# Mutating a helical minibinder against PTS lactose/cellobiose transporter subunit IIA

The target was subunit IIA of a PTS lactose/cellobiose transporter from Bacillota, part of a bacterial sugar uptake system.

Target sequence: MDTYETAFTLILNAGNSKSKSLMAIEEARDFNFDEAVSLIKEAREDLKSAHQTQTELIQGEARGEKSELSLILVHAQDHLTTAMIMIDQAEEFLNIYRLLSKVIKKEDLEG

Starting minibinder, 69 residues: SRRRRRRLFRYFLRFVRSEIRYFRRLAASGDGSPDEKDWLRRLVERFAEEERKEIREYRREERRERRRR

The two are predicted to dock like this:
């Protein structure tokens, strides 16, 4: 497999995931929680192939195989890691906005 | 939904453009060999191709939405 194509694919999968995490936070901010949950689920799905590729690369290194242009793959792994963190953060924002919706929605309706 | 598609398009396009800028700067600033600069330029072109693809897909879907209204 071409190392550039591998890094490119990992970066795109991470980018798609990051985009969905950002939108999930926006949906949660608007109290659209079903949509936010759906987007978080899709963001995790975007990373499944990237996780599989990462596992294969680690296993190959353990067998003594060498990867070409390892720094570009490190950049791709940075995006994978930050995409995973963004999913976890989107879930915490969802939790916070769920709590806020109980206070703000109740207060606004009675106002 | 149309709002969801627009927001995802904007976020992803911003991400792709950020990668293009990063790799262009890396190719321009390095003391790298011609081979290293060629590798970086190919990667930039792959992302630029993806940018063009995303714009085409977004425009196609916008035309479909207008026809349904």
């Amino acid at each position: 497999m071409d190392t550039y194509e591998t890094a490119f694919t990992l970066i795109l999968n991470a980018g798609n995931s990051k985009s969905k995490s950002l939108m999930a936070i926006e949906e949660a901010r608007d109290f659209n929680f079903d949509e936010a949950v759906s987007l978080i689920k899709e963001a995790r799905e975007d990373l499944k192939s990237a996780h599989q590729t990462q596992t294969e690369l680690i296993q190959g290194e353990a067998r003594g195989e060498k990867s070409e242009l390892s720094l570009i793959l490190v950049h791709a792994q940075d995006h994978l890691t930050t995409a995973m963190i963004m999913i976890d953060q989107a879930e915490e924002f969802l939790n916070i906005y769920r709590l806020l919706s109980k206070v703000i929605k109740k207060e606004d309706l009675e106002g | 939904s149309r709002r969801r598609r627009r927001r995802l398009f904007r976020y992803f396009l911003r991400f792709v453009r950020s990668e293009i800028r990063y790799f262009r700067r890396l190719a321009a600033s390095g003391d790298g060999s011609p081979d290293e600069k060629d590798w970086l330029r190919r990667l930039v072109e792959r992302f630029a191709e993806e940018e063009r693809k995303e714009i085409r897909e977004y425009r196609r879907e916008e035309r479909r939405e207008r026809r349904r209204r």

The site was largely helical. One end presented the target's Tyr4, Phe8, Ile11, Leu12 and Ile72, beside His75 and His79; the other presented Met23 among acidic residues, including Glu26, Glu27, Glu35 and Glu42. The binder's first helix ran along this surface, while its second covered the hydrophobic end.

All structures and outcomes here were computed, and no affinity was measured. Each design was made from, and compared with, the best so far, termed the baseline.

## R4N/E19K

Under R4N/E19K, predicted affinity fell sharply. The binder's Arg4 had formed salt bridges with target Glu35 and Glu42, while its Glu19 had packed against target Ile11 and hydrogen-bonded to His75 and His79. Asparagine removed one charge and lysine reversed the other, but the complex could not be modelled reliably, and neither mutation could be singled out.

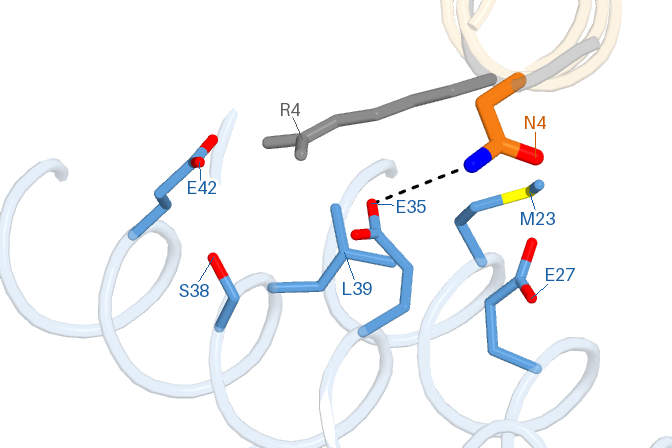
R4N near target Glu35, Leu39 and Glu42, with the old side chain gray, the new one orange and target residues blue. Only one of the repeated predictions is pictured each time, with dashes for its possible hydrogen bonds; the description keeps to bonds found in a majority of the models.

## E19F/R42D/L43I

Relative to the baseline, E19F/R42D/L43I greatly weakened the predicted association. On the second helix, Arg42 had only grazed target Tyr4, whereas Leu43 had rested on Tyr4 and Ile72. Phenylalanine at binder position 19 could not supply the hydrogen bonds to the target histidines, a plausible cost, although no dependable pose emerged to confirm it.

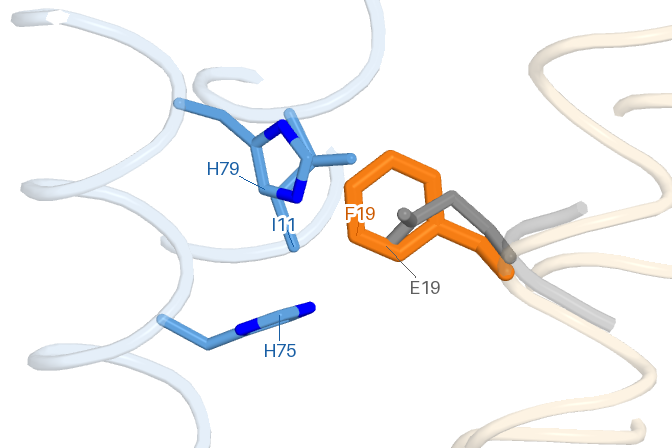
E19F with target Ile11, His75 and His79.

## W39D

With W39D, the modelled complex seemed much more tightly bound, and this design became the baseline. The binder's Trp39 had lain against target Tyr4, which the small, charged aspartate touched only lightly. Binder Phe23 gained contact with target Ile11, and binder Leu40 with target Ile72, while Arg3 lost its salt bridge to target Glu27 and Phe47 its contact with target Leu12. Removing the bulky indole may have let the helices settle differently, but the contacts did not fully explain so large a gain.

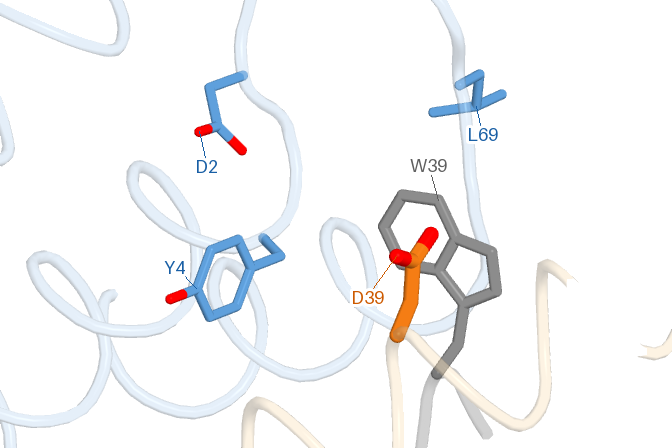
W39D with target Asp2, Tyr4 and Leu69.

## E19D

Given E19D, the binder was expected to bind far worse. Aspartate kept the charge and the hydrogen bonds to target His75 and His79 but, being one methylene shorter, no longer packed against Ile11. The neighbouring binder Phe15 also shifted from target Ile11 and His79 toward Ser19 and Leu22. Side-chain length therefore seemed to matter even when the polar contacts survived.

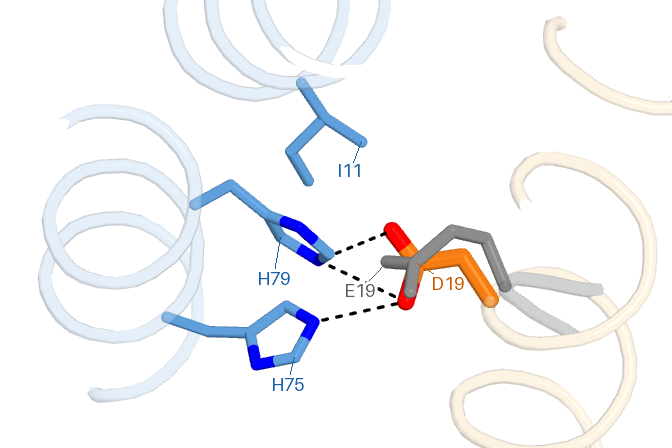
E19D beside target Ile11, His75 and His79.

## E19D/F47L

E19D/F47L appeared highly detrimental to predicted binding. Besides shortening Glu19, it removed the second-helix aromatic ring that had covered target Phe8 and Ile11. No reliable pose was obtained, and because E19D alone had been very costly, the contribution of Leu47 remained unclear.

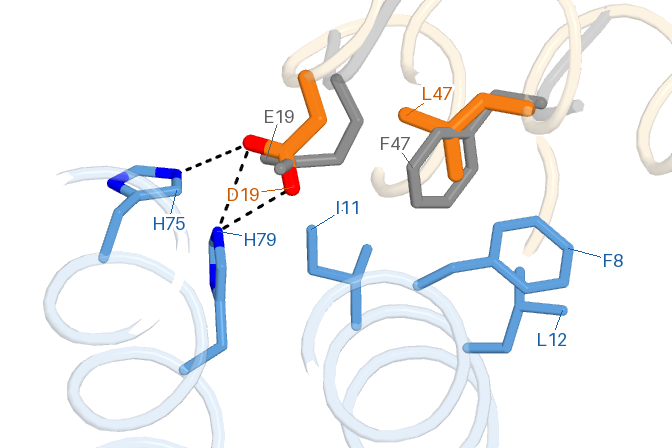
E19D/F47L with target Phe8, Ile11, Leu12, His75 and His79.

## R3L/R4F

The R3L/R4F variant, modelled with the target, was seemingly a weaker binder. Near the binder's N-terminus, Arg3 had paired with target Glu26, and Arg4 with Glu35 and Glu42. Leu3 found no stable partner, while Phe4 lay against target Met23, Glu27 and Leu39. The new packing apparently did not compensate for removing both positive charges from this acidic region.

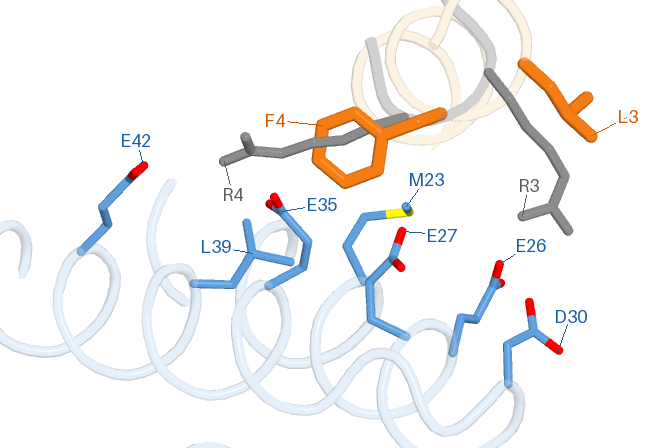
R3L/R4F with target Met23, Glu26, Glu27, Glu35, Leu39 and Glu42.

## E19L

Under E19L, computed affinity dropped steeply, and the binder could no longer be placed with confidence. Leucine might have suited target Ile11, but it could not hydrogen-bond to His75 or His79. Together with E19D, this suggested that the position needed both reach and a polar tip.

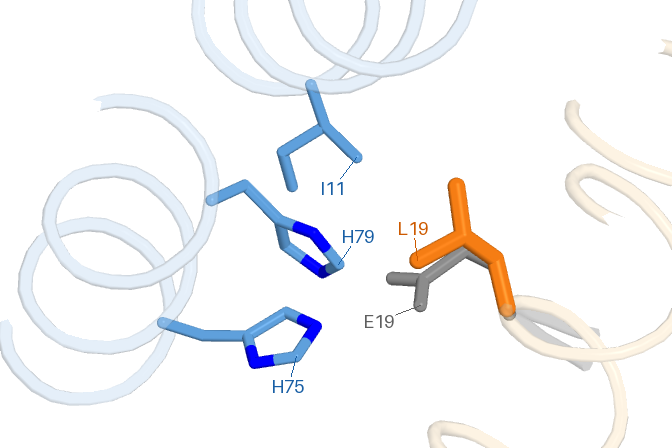
E19L near target Ile11, His75 and His79.

## R4H/L43Y/F47R

Compared with the baseline, R4H/L43Y/F47R severely weakened the predicted association. Histidine replaced the arginine paired with target Glu35 and Glu42, and tyrosine enlarged a side chain nestled against target Tyr4, Phe8 and Ile72. Arg47 introduced a charge where phenylalanine had covered target Phe8 and Ile11. Crowding or burial of charge could have been responsible, but no trustworthy pose was available to examine.

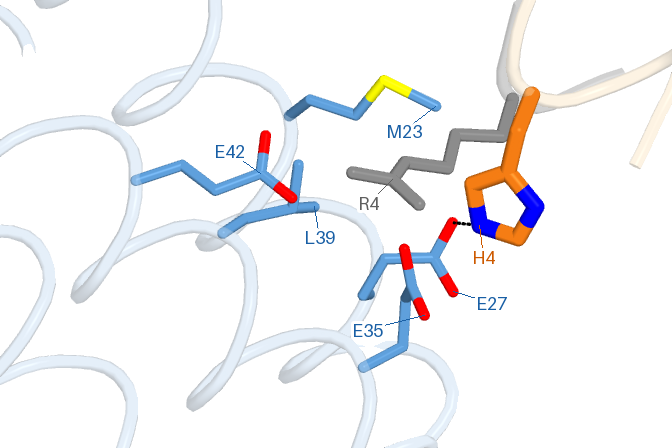
R4H with target Met23, Glu27, Glu35, Leu39 and Glu42.

## F47L

With F47L alone, the modelled complex seemed more loosely bound. Leucine still met target Phe8 but fell short of Ile11, and binder Leu43 lost contact with target Ile72. New contacts from binder Arg42 and Arg46 to target Tyr4 evidently did not make up the difference. The hydrophobic patch appeared to favor the broader aromatic ring.

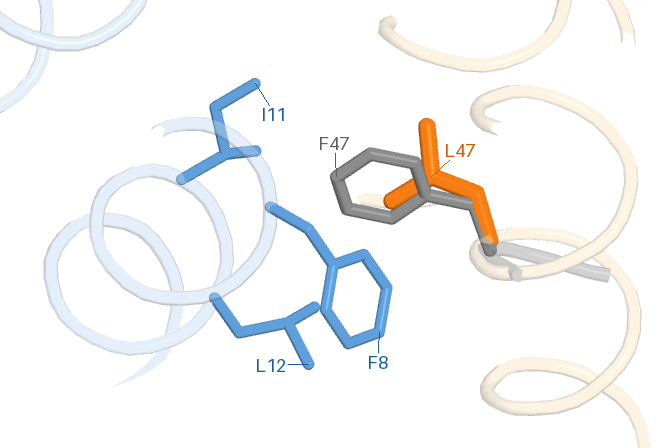
F47L with target Phe8, Ile11 and Leu12.

## R42N/R46M/F47V

Given R42N/R46M/F47V, the binder was predicted to bind worse. Asn42 made no lasting contact with the target. Met46 exchanged arginine's salt bridge to target Glu5 for packing against Glu5, while retaining contact with Phe8. Val47, like leucine before it, reached target Phe8 but not Ile11, making it a plausible, though not isolated, cause.

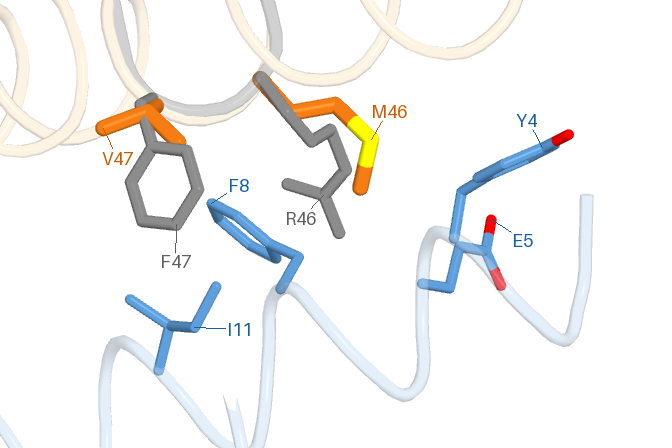
R46M/F47V with target Tyr4, Glu5, Phe8 and Ile11.

## L40W/R46M

L40W/R46M appeared beneficial to predicted binding and was carried into the baseline. Met46 again lay against target Glu5 and Phe8, and binder Phe47 regained target Leu12. Despite its size, Trp40 only brushed target Leu71 and Ile72, where leucine had packed on Ile72. Methionine may have suited the edge of the hydrophobic patch, but the two mutations were not separated, and other contacts were lost, including that of binder Phe23 with target Ile11.

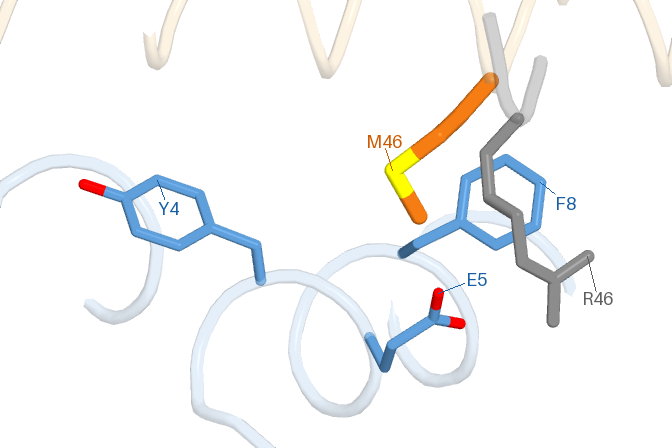
R46M with target Tyr4, Glu5 and Phe8.

## F47L

Modelled on the updated baseline, the F47L variant was again seemingly a weaker binder. Phenylalanine had spanned target Phe8, Ile11 and Leu12, whereas leucine retained only Phe8. Binder Asp39 also lost a hydrogen bond to target Tyr4. The preference for the ring thus held in both backgrounds.

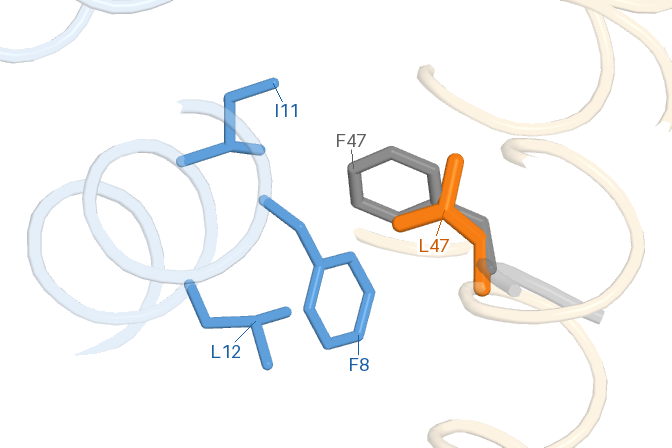
F47L beside target Phe8, Ile11 and Leu12.

## F15T/L43S

Under F15T/L43S, predicted affinity moved far downward. The binder's Phe15 had stretched across target Ile11, Gly15, Lys18 and His79, but threonine touched only Gly15. Ser43 scarcely reached target Tyr4 and Ile72, against which leucine had packed. Small polar side chains probably left the interface underfilled, although the share due to each was unknown.

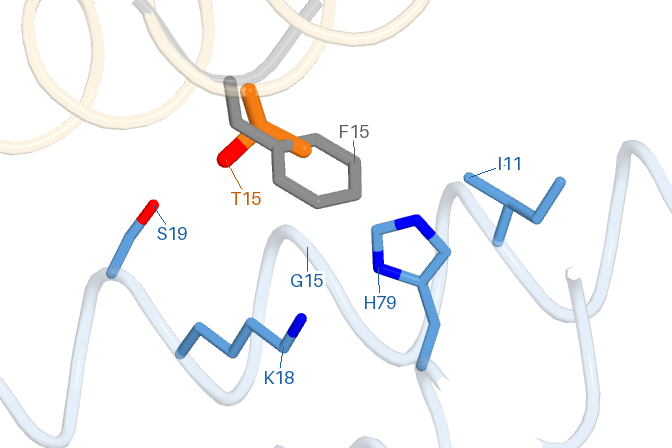
F15T with target Ile11, Gly15, Lys18, Ser19 and His79.

## R7M/L8F/W40A

Relative to the baseline, R7M/L8F/W40A strengthened the predicted association, and all three mutations were retained. Met7 gave up arginine's salt bridge to target Glu26 but packed along Met23, Glu26 and Glu27. The binder's new Phe8 kept leucine's contacts with target Ser19 and Met23, though not Lys20. Ala40 barely met target Ile72, while binder Leu26 gained contact with it and binder Phe23 returned to target Ile11. Better hydrophobic cover of Met23 or relief of bulk at position 40 could each have contributed.

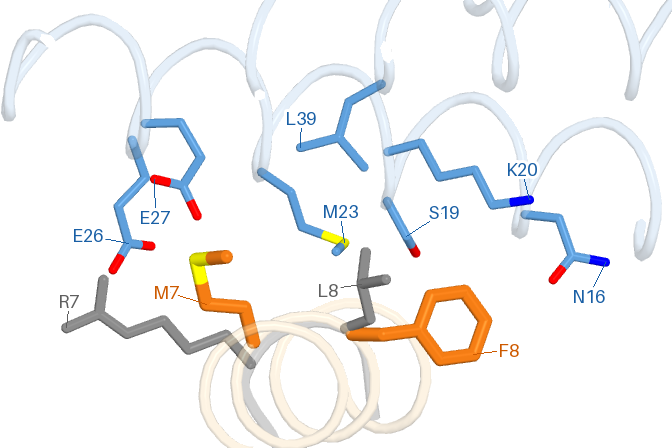
R7M/L8F with target Ser19, Lys20, Met23, Glu26 and Glu27.

## R10Q/E19Q

With R10Q/E19Q, the modelled complex seemed about as tightly bound, so the baseline was unchanged. Gln10 lost arginine's salt bridge to target Glu26. Gln19 reproduced glutamate's packing on target Ile11 and His79 and its hydrogen bonds to His75 and His79. Unless the mutations offset each other, length and hydrogen bonding mattered more than negative charge at position 19.

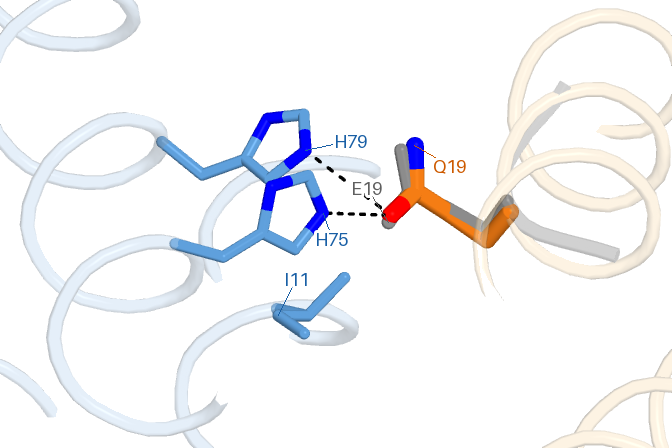
E19Q with target Ile11, His75 and His79.

## Y11K/F12Y/E19D

Given Y11K/F12Y/E19D, the binder was expected to bind worse. Lys11 preserved tyrosine's packing on target Ser19, Leu22 and Met23, and replaced its hydrogen bond to Glu26 with a salt bridge. Tyr12 kept phenylalanine's contacts with target Gly15, Asn16 and Ser19. Asp19 and binder Phe15 both lost target Ile11, echoing the single E19D design and pointing to aspartate as the likeliest cause.

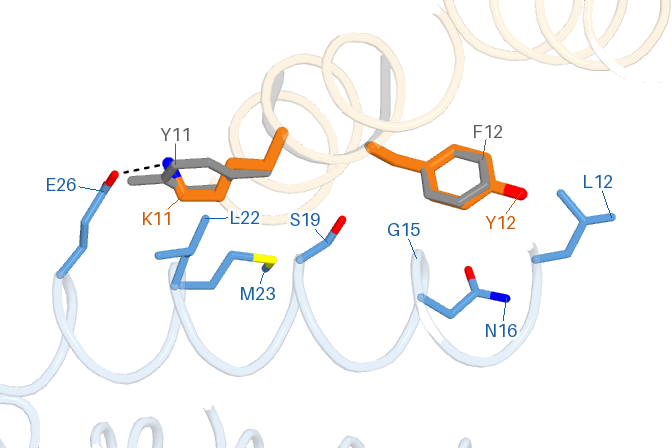
Y11K/F12Y with target Gly15, Asn16, Ser19, Leu22, Met23 and Glu26.

## E36D

E36D appeared inconsequential for predicted binding and was not adopted. Aspartate kept glutamate's hydrogen bond to the backbone of target Leu71 and added packing against that residue. Binder Asp39 gained contact with target Ile72 as binder Leu26 lost it. This peripheral position seemed to tolerate either acid.

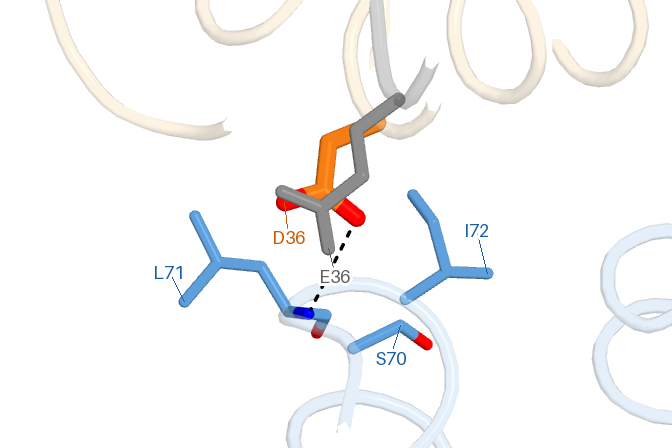
E36D with target Ser70, Leu71 and Ile72.

## R4E

The modelled R4E variant was seemingly no different as a binder, and the baseline stood. Arginine had bridged to target Glu35 and Glu42 but also lay near the like-charged Lys20. Glutamate instead packed on target Met23, close to the like-charged Glu27. Tolerance of this reversal suggested that the salt bridges contributed little net benefit in this background.

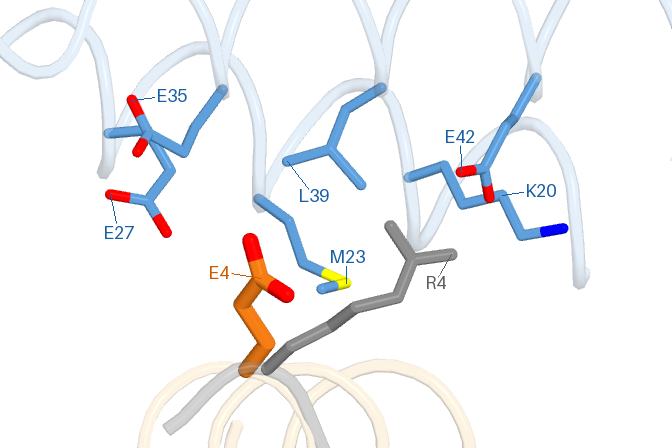
R4E with target Lys20, Met23, Glu27, Glu35, Leu39 and Glu42.

## The resulting design and the preferences of the site

The best design carried R7M/L8F/W39D/L40A/R46M. Its interface was modelled with confidence, and it was predicted to bind far better than the starting design.

Final sequence: SRRRRRMFFRYFLRFVRSEIRYFRRLAASGDGSPDEKDDARRLVEMFAEEERKEIREYRREERRERRRR

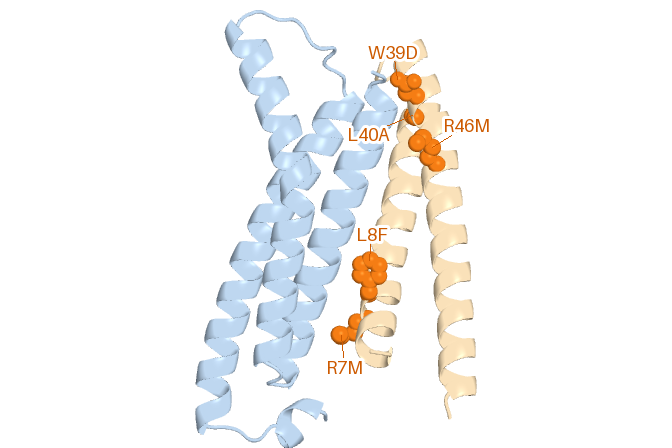
The whole final complex, with the target pale blue, the binder pale orange and side chains that differ from the start as orange spheres.

The predictions favored a binder that covered the region around target Ile11. Binder position 19 called for a side chain long enough to meet Ile11 while hydrogen-bonding to His75 and His79: glutamate served, as apparently did glutamine, whereas aspartate and leucine did not. Position 47 favored phenylalanine across target Phe8, Ile11 and Leu12. Binder Phe15 and Leu43 also seemed to need their hydrophobic bulk, although the evidence came from combined mutations.

At the margins, the predictions favored aspartate over tryptophan at binder position 39. Met7 and Phe8 over target Met23, together with Ala40 and Met46 on the second helix, belonged to improved designs without being tested alone. Individual peripheral salt bridges appeared dispensable, though replacing binder Arg3 and Arg4 together with hydrophobic residues was unfavorable. The changes the predictions most consistently argued against were shortening position 19, removing its polar tip and shrinking the aromatic side chain at position 47.